Side-chain swaps in a minibinder against a cupin barrel protein

The starting design was a 77-residue minibinder that lay with its third strand paired against a strand of its target, a Cupin 2 conserved barrel domain protein from Actinomycetes.

Target sequence: MLIVAKEADLRIGTGRTVRFEGEGYGSGISYFHVENEPGQGPDAHVHPYSETWVVLAGTAHMRTADGETLAHAGDVVVVGPDTAHAFRAAGTETLRMMCIHASPRIQQEFLADDESERLAVAF

Starting binder: QERVIEALRKGKLDIDFTQRLLENGDSYYFRFRAKDENGIINTYKMKISKKLYDYLKKHGPKNLSPEEFLEAYDRFN

Backbone model:
């Protein structure tokens, strides 16, 4: 079986973010492809599976319960299951990044503010 | 949590799934699933006051609409 999904059908919101959920296509993964302007990024959250980030352009400032880093174009960053995390586009360039979820279905739980502050993952 | 409350007021989150009250030490939480404006179903957790927790425990074993939750939040949180 071969399925082709068109970008126009995967784009969400008013920006250029692409969401792919593999469940509808017989794929074992899901992902977001993000294009974030400096300072943009998600609130802190967790997944019951690992997530792999591949930075394609720009710089990501990543905070996780297990560490904090800057990731540059070409870098690959992995967080394990149930590891709280958030990121922001850093510097002056647009961040372009693949956020690959090890699941055919996206599952996200956003933290309470006090939790994200205690874990040092709040921006 | 201010972002979650703002999203509920603006109709950008649609609470239509499981809702739970949680207690952890001296902290109280309202945990719920909601569909965001992009159609993604996420789980949210909000710290709430003991006053609001006690009210919801007595008066709301059923799932609340966003309006019902916001009314209780404004009165008791």
């Amino acid at each position: 079986m071969l399925i082709v999904a068109k970008e126009a059908d995967l784009r969400i919101g008013t920006g250029r973010t692409v969401r792919f959920e593999g469940e509808g296509y017989g794929s074992g993964i899901s992902y977001f492809h993000v294009e974030n302007e400096p300072g943009q990024g998600p609130d802190a959250h967790v997944h019951p599976y690992s997530e792999t980030w591949v930075v394609l352009a720009g710089t990501a400032h990543m905070r996780t319960a297990d560490g904090e880093t800057l990731a540059h174009a070409g870098d690959v960053v992995v967080v394990g299951p149930d590891t709280a995390h958030a990121f922001r586009a850093a510097g002056t360039e647009t961040l372009r990044m693949m956020c690959i979820h090890a699941s055919p279905r996206i599952q996200q739980e956003f933290l309470a503010d006090d939790e994200s502050e205690r874990l040092a993952v709040a921006f | 949590q201010e972002r979650v409350i703002e999203a509920l007021r603006k109709g950008k989150l649609d609470i239509d799934f499981t809702q739970r009250l949680l207690e952890n030490g001296d902290s109280y939480y309202f945990r719920f699933r909601a569909k965001d404006e992009n159609g993604i179903i996420n789980t949210y957790k909000m710290k709430i006051s003991k006053k609001l927790y006690d009210y919801l425990k007595k008066h709301g074993p059923k799932n609340l609409s966003p309006e019902e939750f916001l009314e209780a939040y404004d009165r008791f949180n």

Binder T43 and K45 made backbone hydrogen bonds to target Q108, F110 and A112. At one end of this pairing, binder I40 rested against target R19 and F32. Along it and at the other end, binder Y29, R31, K45 and K47 met the acidic target residues E109, D114 and E115. All structures and outcomes here were computed, and none was confirmed by experiment.

The first step combined E2I, Y29L and K45E and was predicted to be very harmful. Binder E2 had only grazed target D113, but Y29 had hydrogen-bonded to target D114, and K45 had formed a salt bridge with target E115. The variant could not be placed reliably. A glutamate facing target E115 would plausibly be repelled, though no single swap could be blamed.

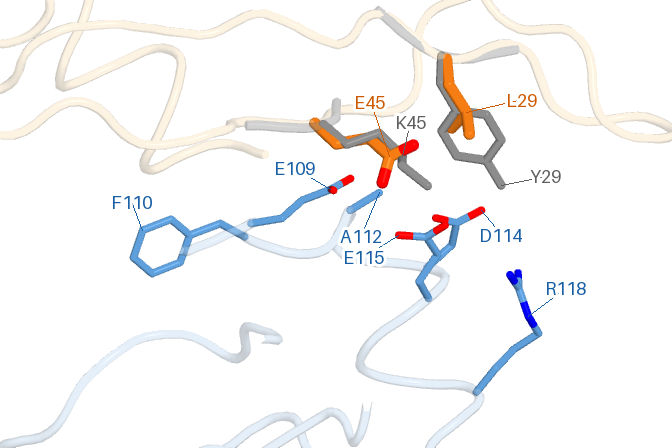
K45E and Y29L laid onto the earlier pose near target A112, D114 and E115, with old side chains gray, new ones orange and target residues blue. In every panel, a dashed line is a polar contact in that particular model; only those that persist from model to model count as bonds in the text.

With I40A, the modelled interaction became much weaker. The isoleucine, on the third strand, had covered target R19 and F32, and without it no dependable pose emerged. Alanine was probably too short to reach that surface.

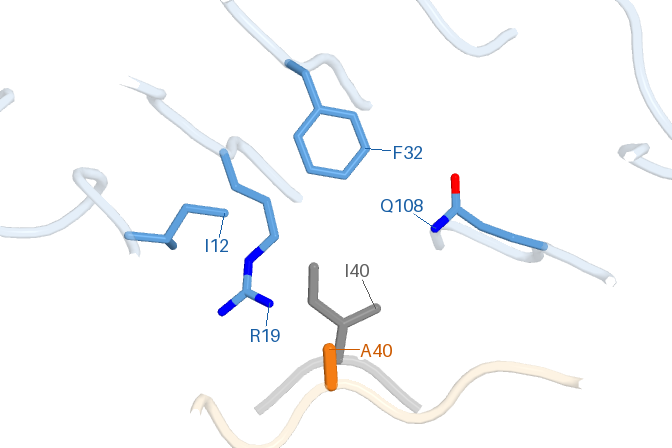
I40A laid onto the earlier pose, beside target I12, R19 and F32.

Q1S was predicted to bind better and became the current lead. Both glutamine and serine at the binder's N-terminus hydrogen-bonded to target D113 through their backbone, so the contacts did not explain the gain.

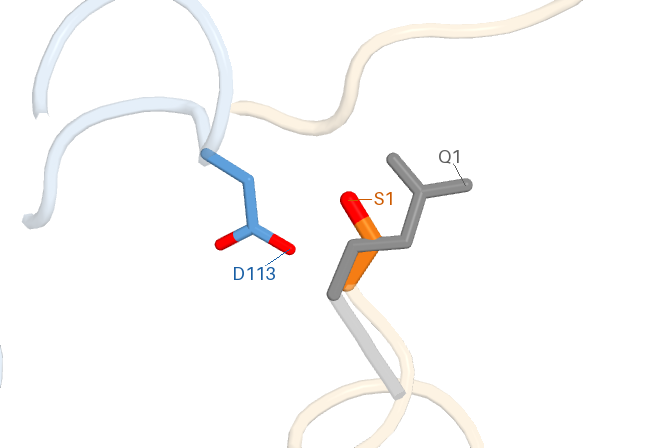
Q1S next to target D113.

Y29F was predicted to destabilize the complex severely. From the second strand, the tyrosine had lain against target A112 and D114 and hydrogen-bonded to the latter. Phenylalanine lacks only the hydroxyl, yet the binder's placement became uncertain, suggesting that this polar bond mattered.

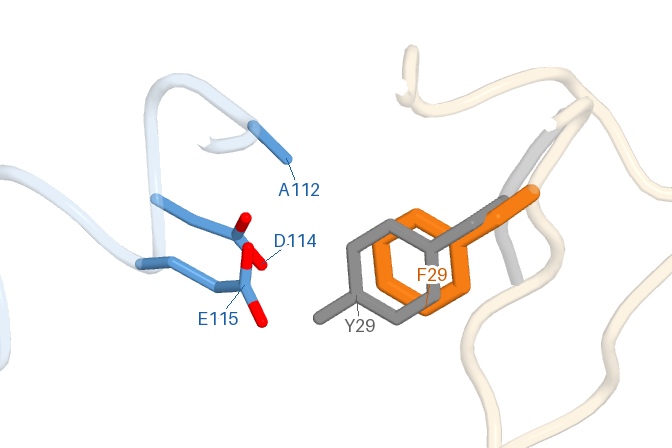
Y29F with target A112, D114 and E115.

For T43Q with K47Y, the predicted effect was negative. Binder Q43 kept the strand pairing and added a hydrogen bond to target E109, while Y47 still touched target D114 but lost the lysine's salt bridge. That loss may have outweighed the new bond, although the swaps were not separated.

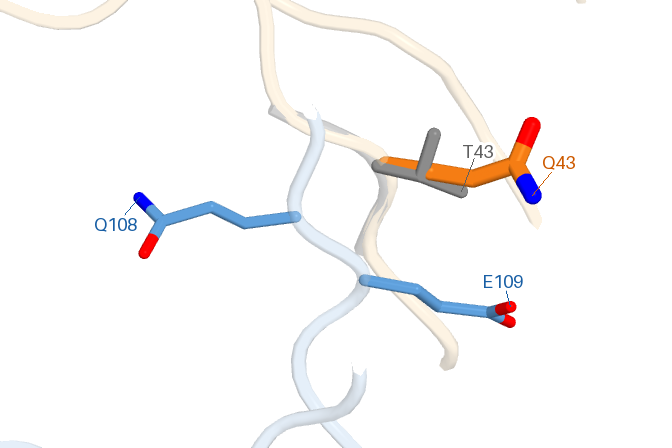
T43Q beside target Q108 and E109.

The pair I40D and K45V was predicted to bind worse. Binder D40 gained a salt bridge to target R19 but gave up target F32. Binder V45 kept its backbone bonds and sat against target E109 and A112, losing the salt bridge to target E115. Binder R3 also settled against target D43. Apparently the new contacts did not repay those lost.

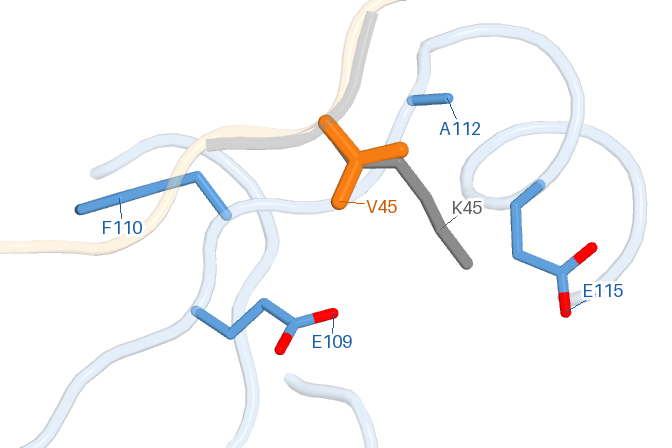
K45V among target E109, F110, A112 and E115.

Together, S1Y, R3M and R31K greatly weakened the modelled interaction. The binder took a different pose, in which K31 still paired with target E109. Position 1 lost its bond to target D113, however, and position 3, on the first helix, lost its salt bridge to target D43, which uncharged methionine cannot form.

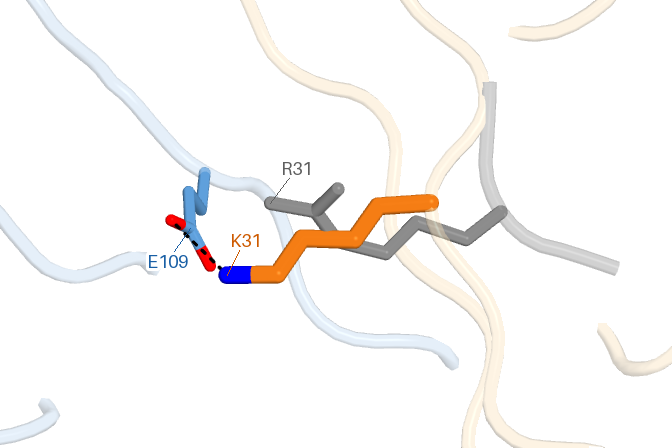
R31K facing target E109.

A step combining Y29F, N38I and K47R had a strongly negative predicted effect. Binder N38, in a loop, had touched target I12 and made a backbone bond to target R19, while Y29 and K47 had held target D114. No trustworthy pose remained. Since Y29F alone had done similar damage, little could be learned about its companions.

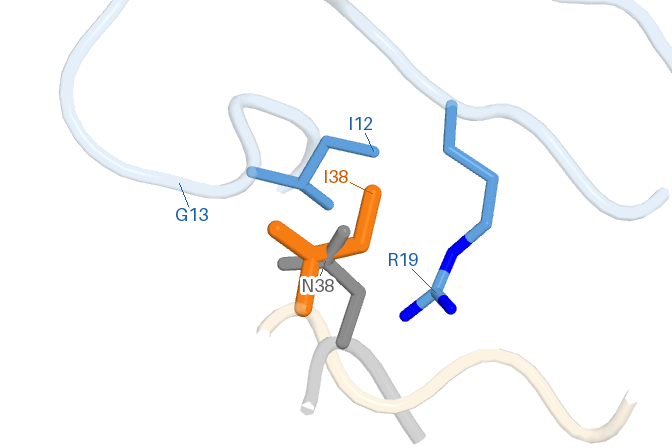
N38I near target I12, G13 and R19.

R3K was predicted to be harmless, but offered no gain and was not kept. Lysine preserved the salt bridge to target D43 and avoided the arginine's close approach to the like charge of target R88. Either positive side chain seemed adequate.

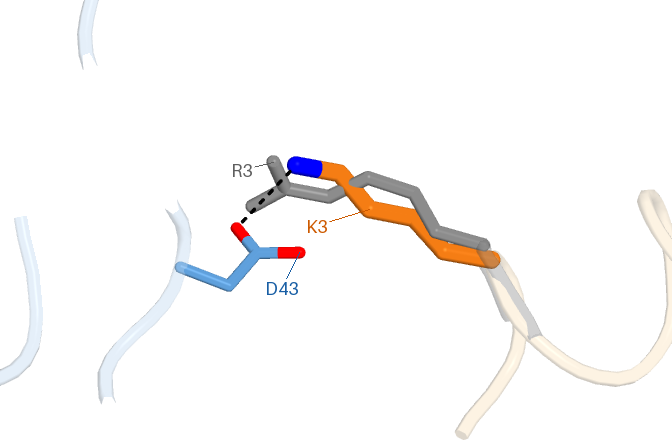
R3K opposite target D43.

T43W left the modelled interaction about as strong, and the current lead stayed. Like threonine, tryptophan made backbone bonds to target Q108 and F110 and leaned on target E109. Tolerance of so much extra bulk suggested that this position worked mainly through its backbone.

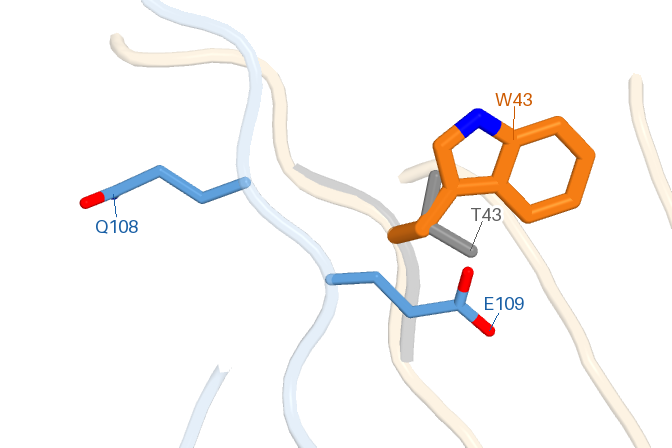
T43W alongside target Q108 and E109.

The combination of Y29I, N42T and K47R was predicted to bind far worse. Binder N42 had hydrogen-bonded to target Q108 and rested on target F110, while the other two positions had engaged target D114. The new contacts were too uncertain to read. Losing the tyrosine was again a plausible cause, though not an isolated one.

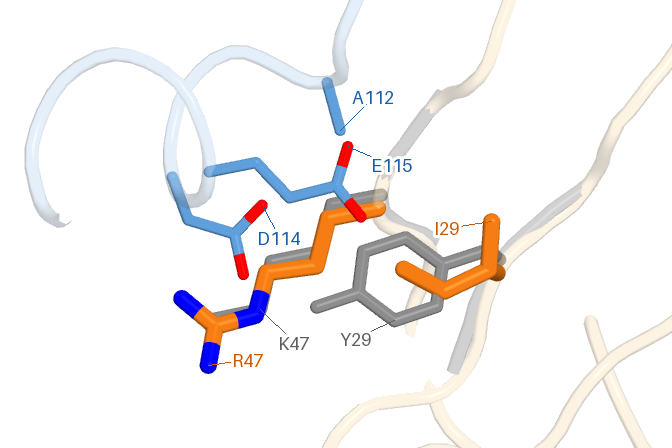
Y29I and K47R laid onto the earlier pose, by target A112, D114 and E115.

E2K with K47N was predicted to stabilize the complex, and both swaps joined Q1S in the current lead. Binder N47 replaced the salt bridge with hydrogen bonds to the backbone of target D113 and D114 and to the D114 side chain. Binder S27 also gained a bond to target D114, and R3 drew against target D43. The short amide, able to donate and accept hydrogen bonds, may have suited this helical stretch of the target. Binder K2 made no lasting contact, but removing a negative charge near target D113 could also have helped.

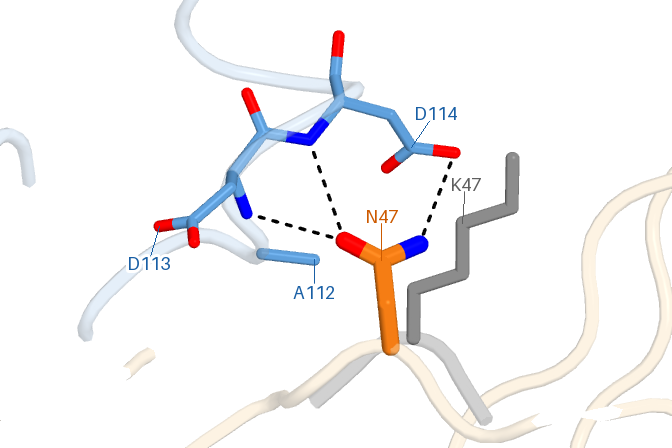
K47N with target A112, D113 and D114.

The predicted effect of S1R was neutral, so serine stayed. In the current lead, binder S1 only brushed target D113. Arginine lay against that residue and formed a salt bridge with target D43, but it also approached target R88, where repulsion perhaps cancelled the benefit.

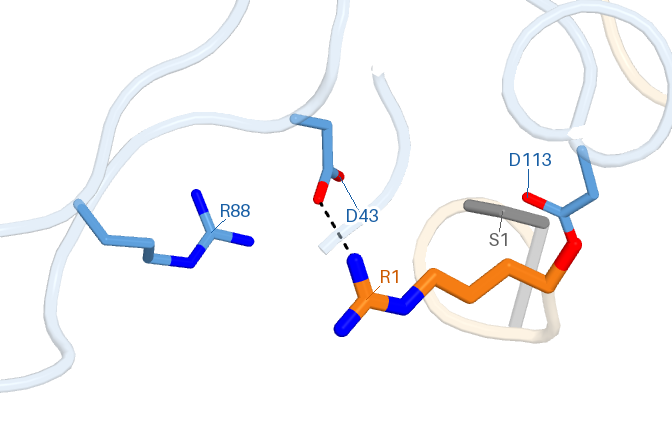
S1R amid target D43, R88 and D113.

With F17P, T18N and I40F, the modelled interaction grew stronger, and all three entered the current lead. Binder I40 had been touching target R19, F32 and I106, whereas F40 lay on target I12 and R19. Binder N38 lost its contacts with those last two residues. An aromatic ring can fit well against aliphatic and arginine side chains, which may explain the gain. Binder loop positions 17 and 18 had no stable target contact before or after, but an indirect contribution from them remained possible.

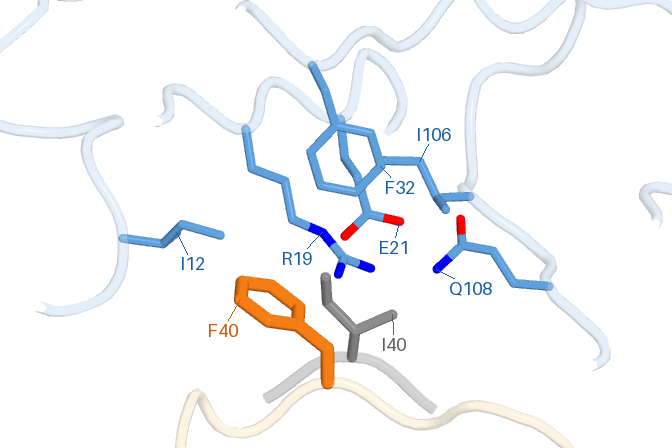
I40F surrounded by target I12, R19, F32 and I106.

K45M plus N47L was predicted to be highly harmful. Binder M45 kept the strand pairing but lost the salt bridge to target E115, and Y29 lost touch with that residue too. Binder L47 still met target D114, without any of the asparagine's hydrogen bonds. Nonpolar side chains probably left this acidic patch short of partners.

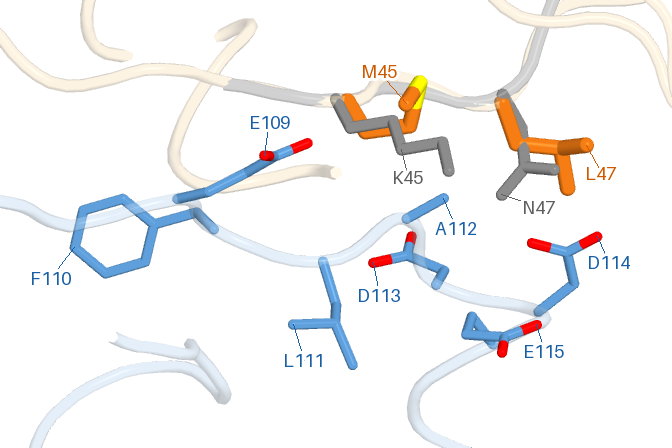
K45M and N47L along target residues E109 to E115.

Y29N was predicted to bind worse and was not kept. The tyrosine had contacted target A112, D114 and E115, whereas the shorter asparagine scarcely reached the first two and lost the hydrogen bond. Binder K45 gained a salt bridge to target E109 and contact with target A112, which might explain why the setback was milder than for Y29F, though the two were tried on different leads.

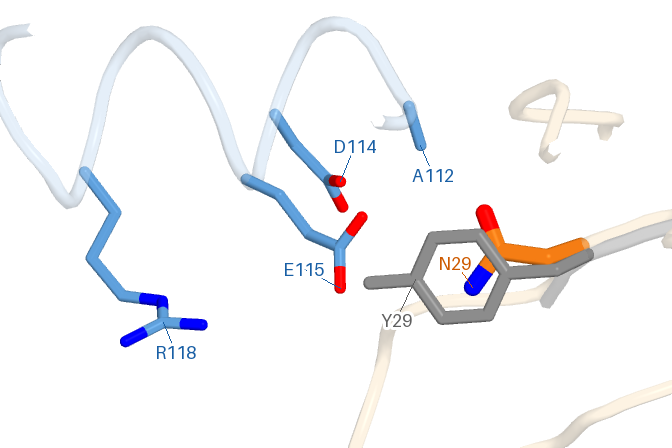
Y29N near target A112, D114, E115 and R118.

The best design overall carried Q1S, E2K, F17P, T18N, I40F and K47N. It had a confidently modelled interface and was predicted to bind far better than the start.

Final binder: SKRVIEALRKGKLDIDPNQRLLENGDSYYFRFRAKDENGFINTYKMNISKKLYDYLKKHGPKNLSPEEFLEAYDRFN

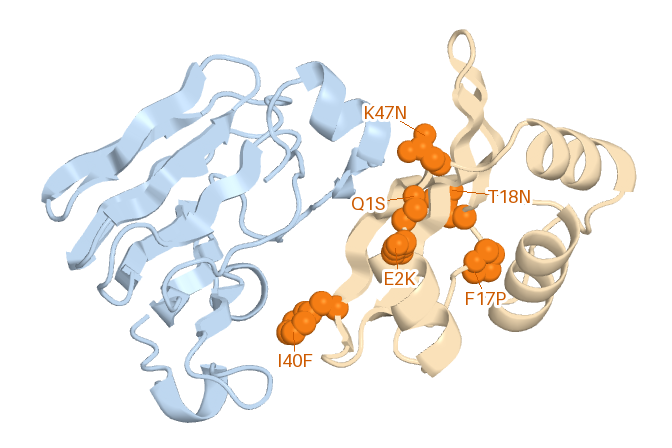
The whole final complex, with the target pale blue, the binder pale orange and side chains that differ from the start as orange spheres.

For this target, the predictions favored a binder strand paired through positions 43 and 45 with target Q108, F110 and A112, with room for either threonine or tryptophan at 43. Around it they favored partners for the target's acids: tyrosine at binder 29 and asparagine at 47 for target D114, lysine at 45 for target E115, and a positive side chain at 3 for target D43. Every lead also kept binder R31 opposite target E109. Position 40 did best with a large hydrophobic side chain against target R19, though phenylalanine there, like asparagine at 47, was only tried alongside other swaps. The predictions argued most directly against replacing binder Y29 or trimming position 40 to alanine and, from combined swaps only, against acidic or nonpolar residues at 45 and greasy ones at 47.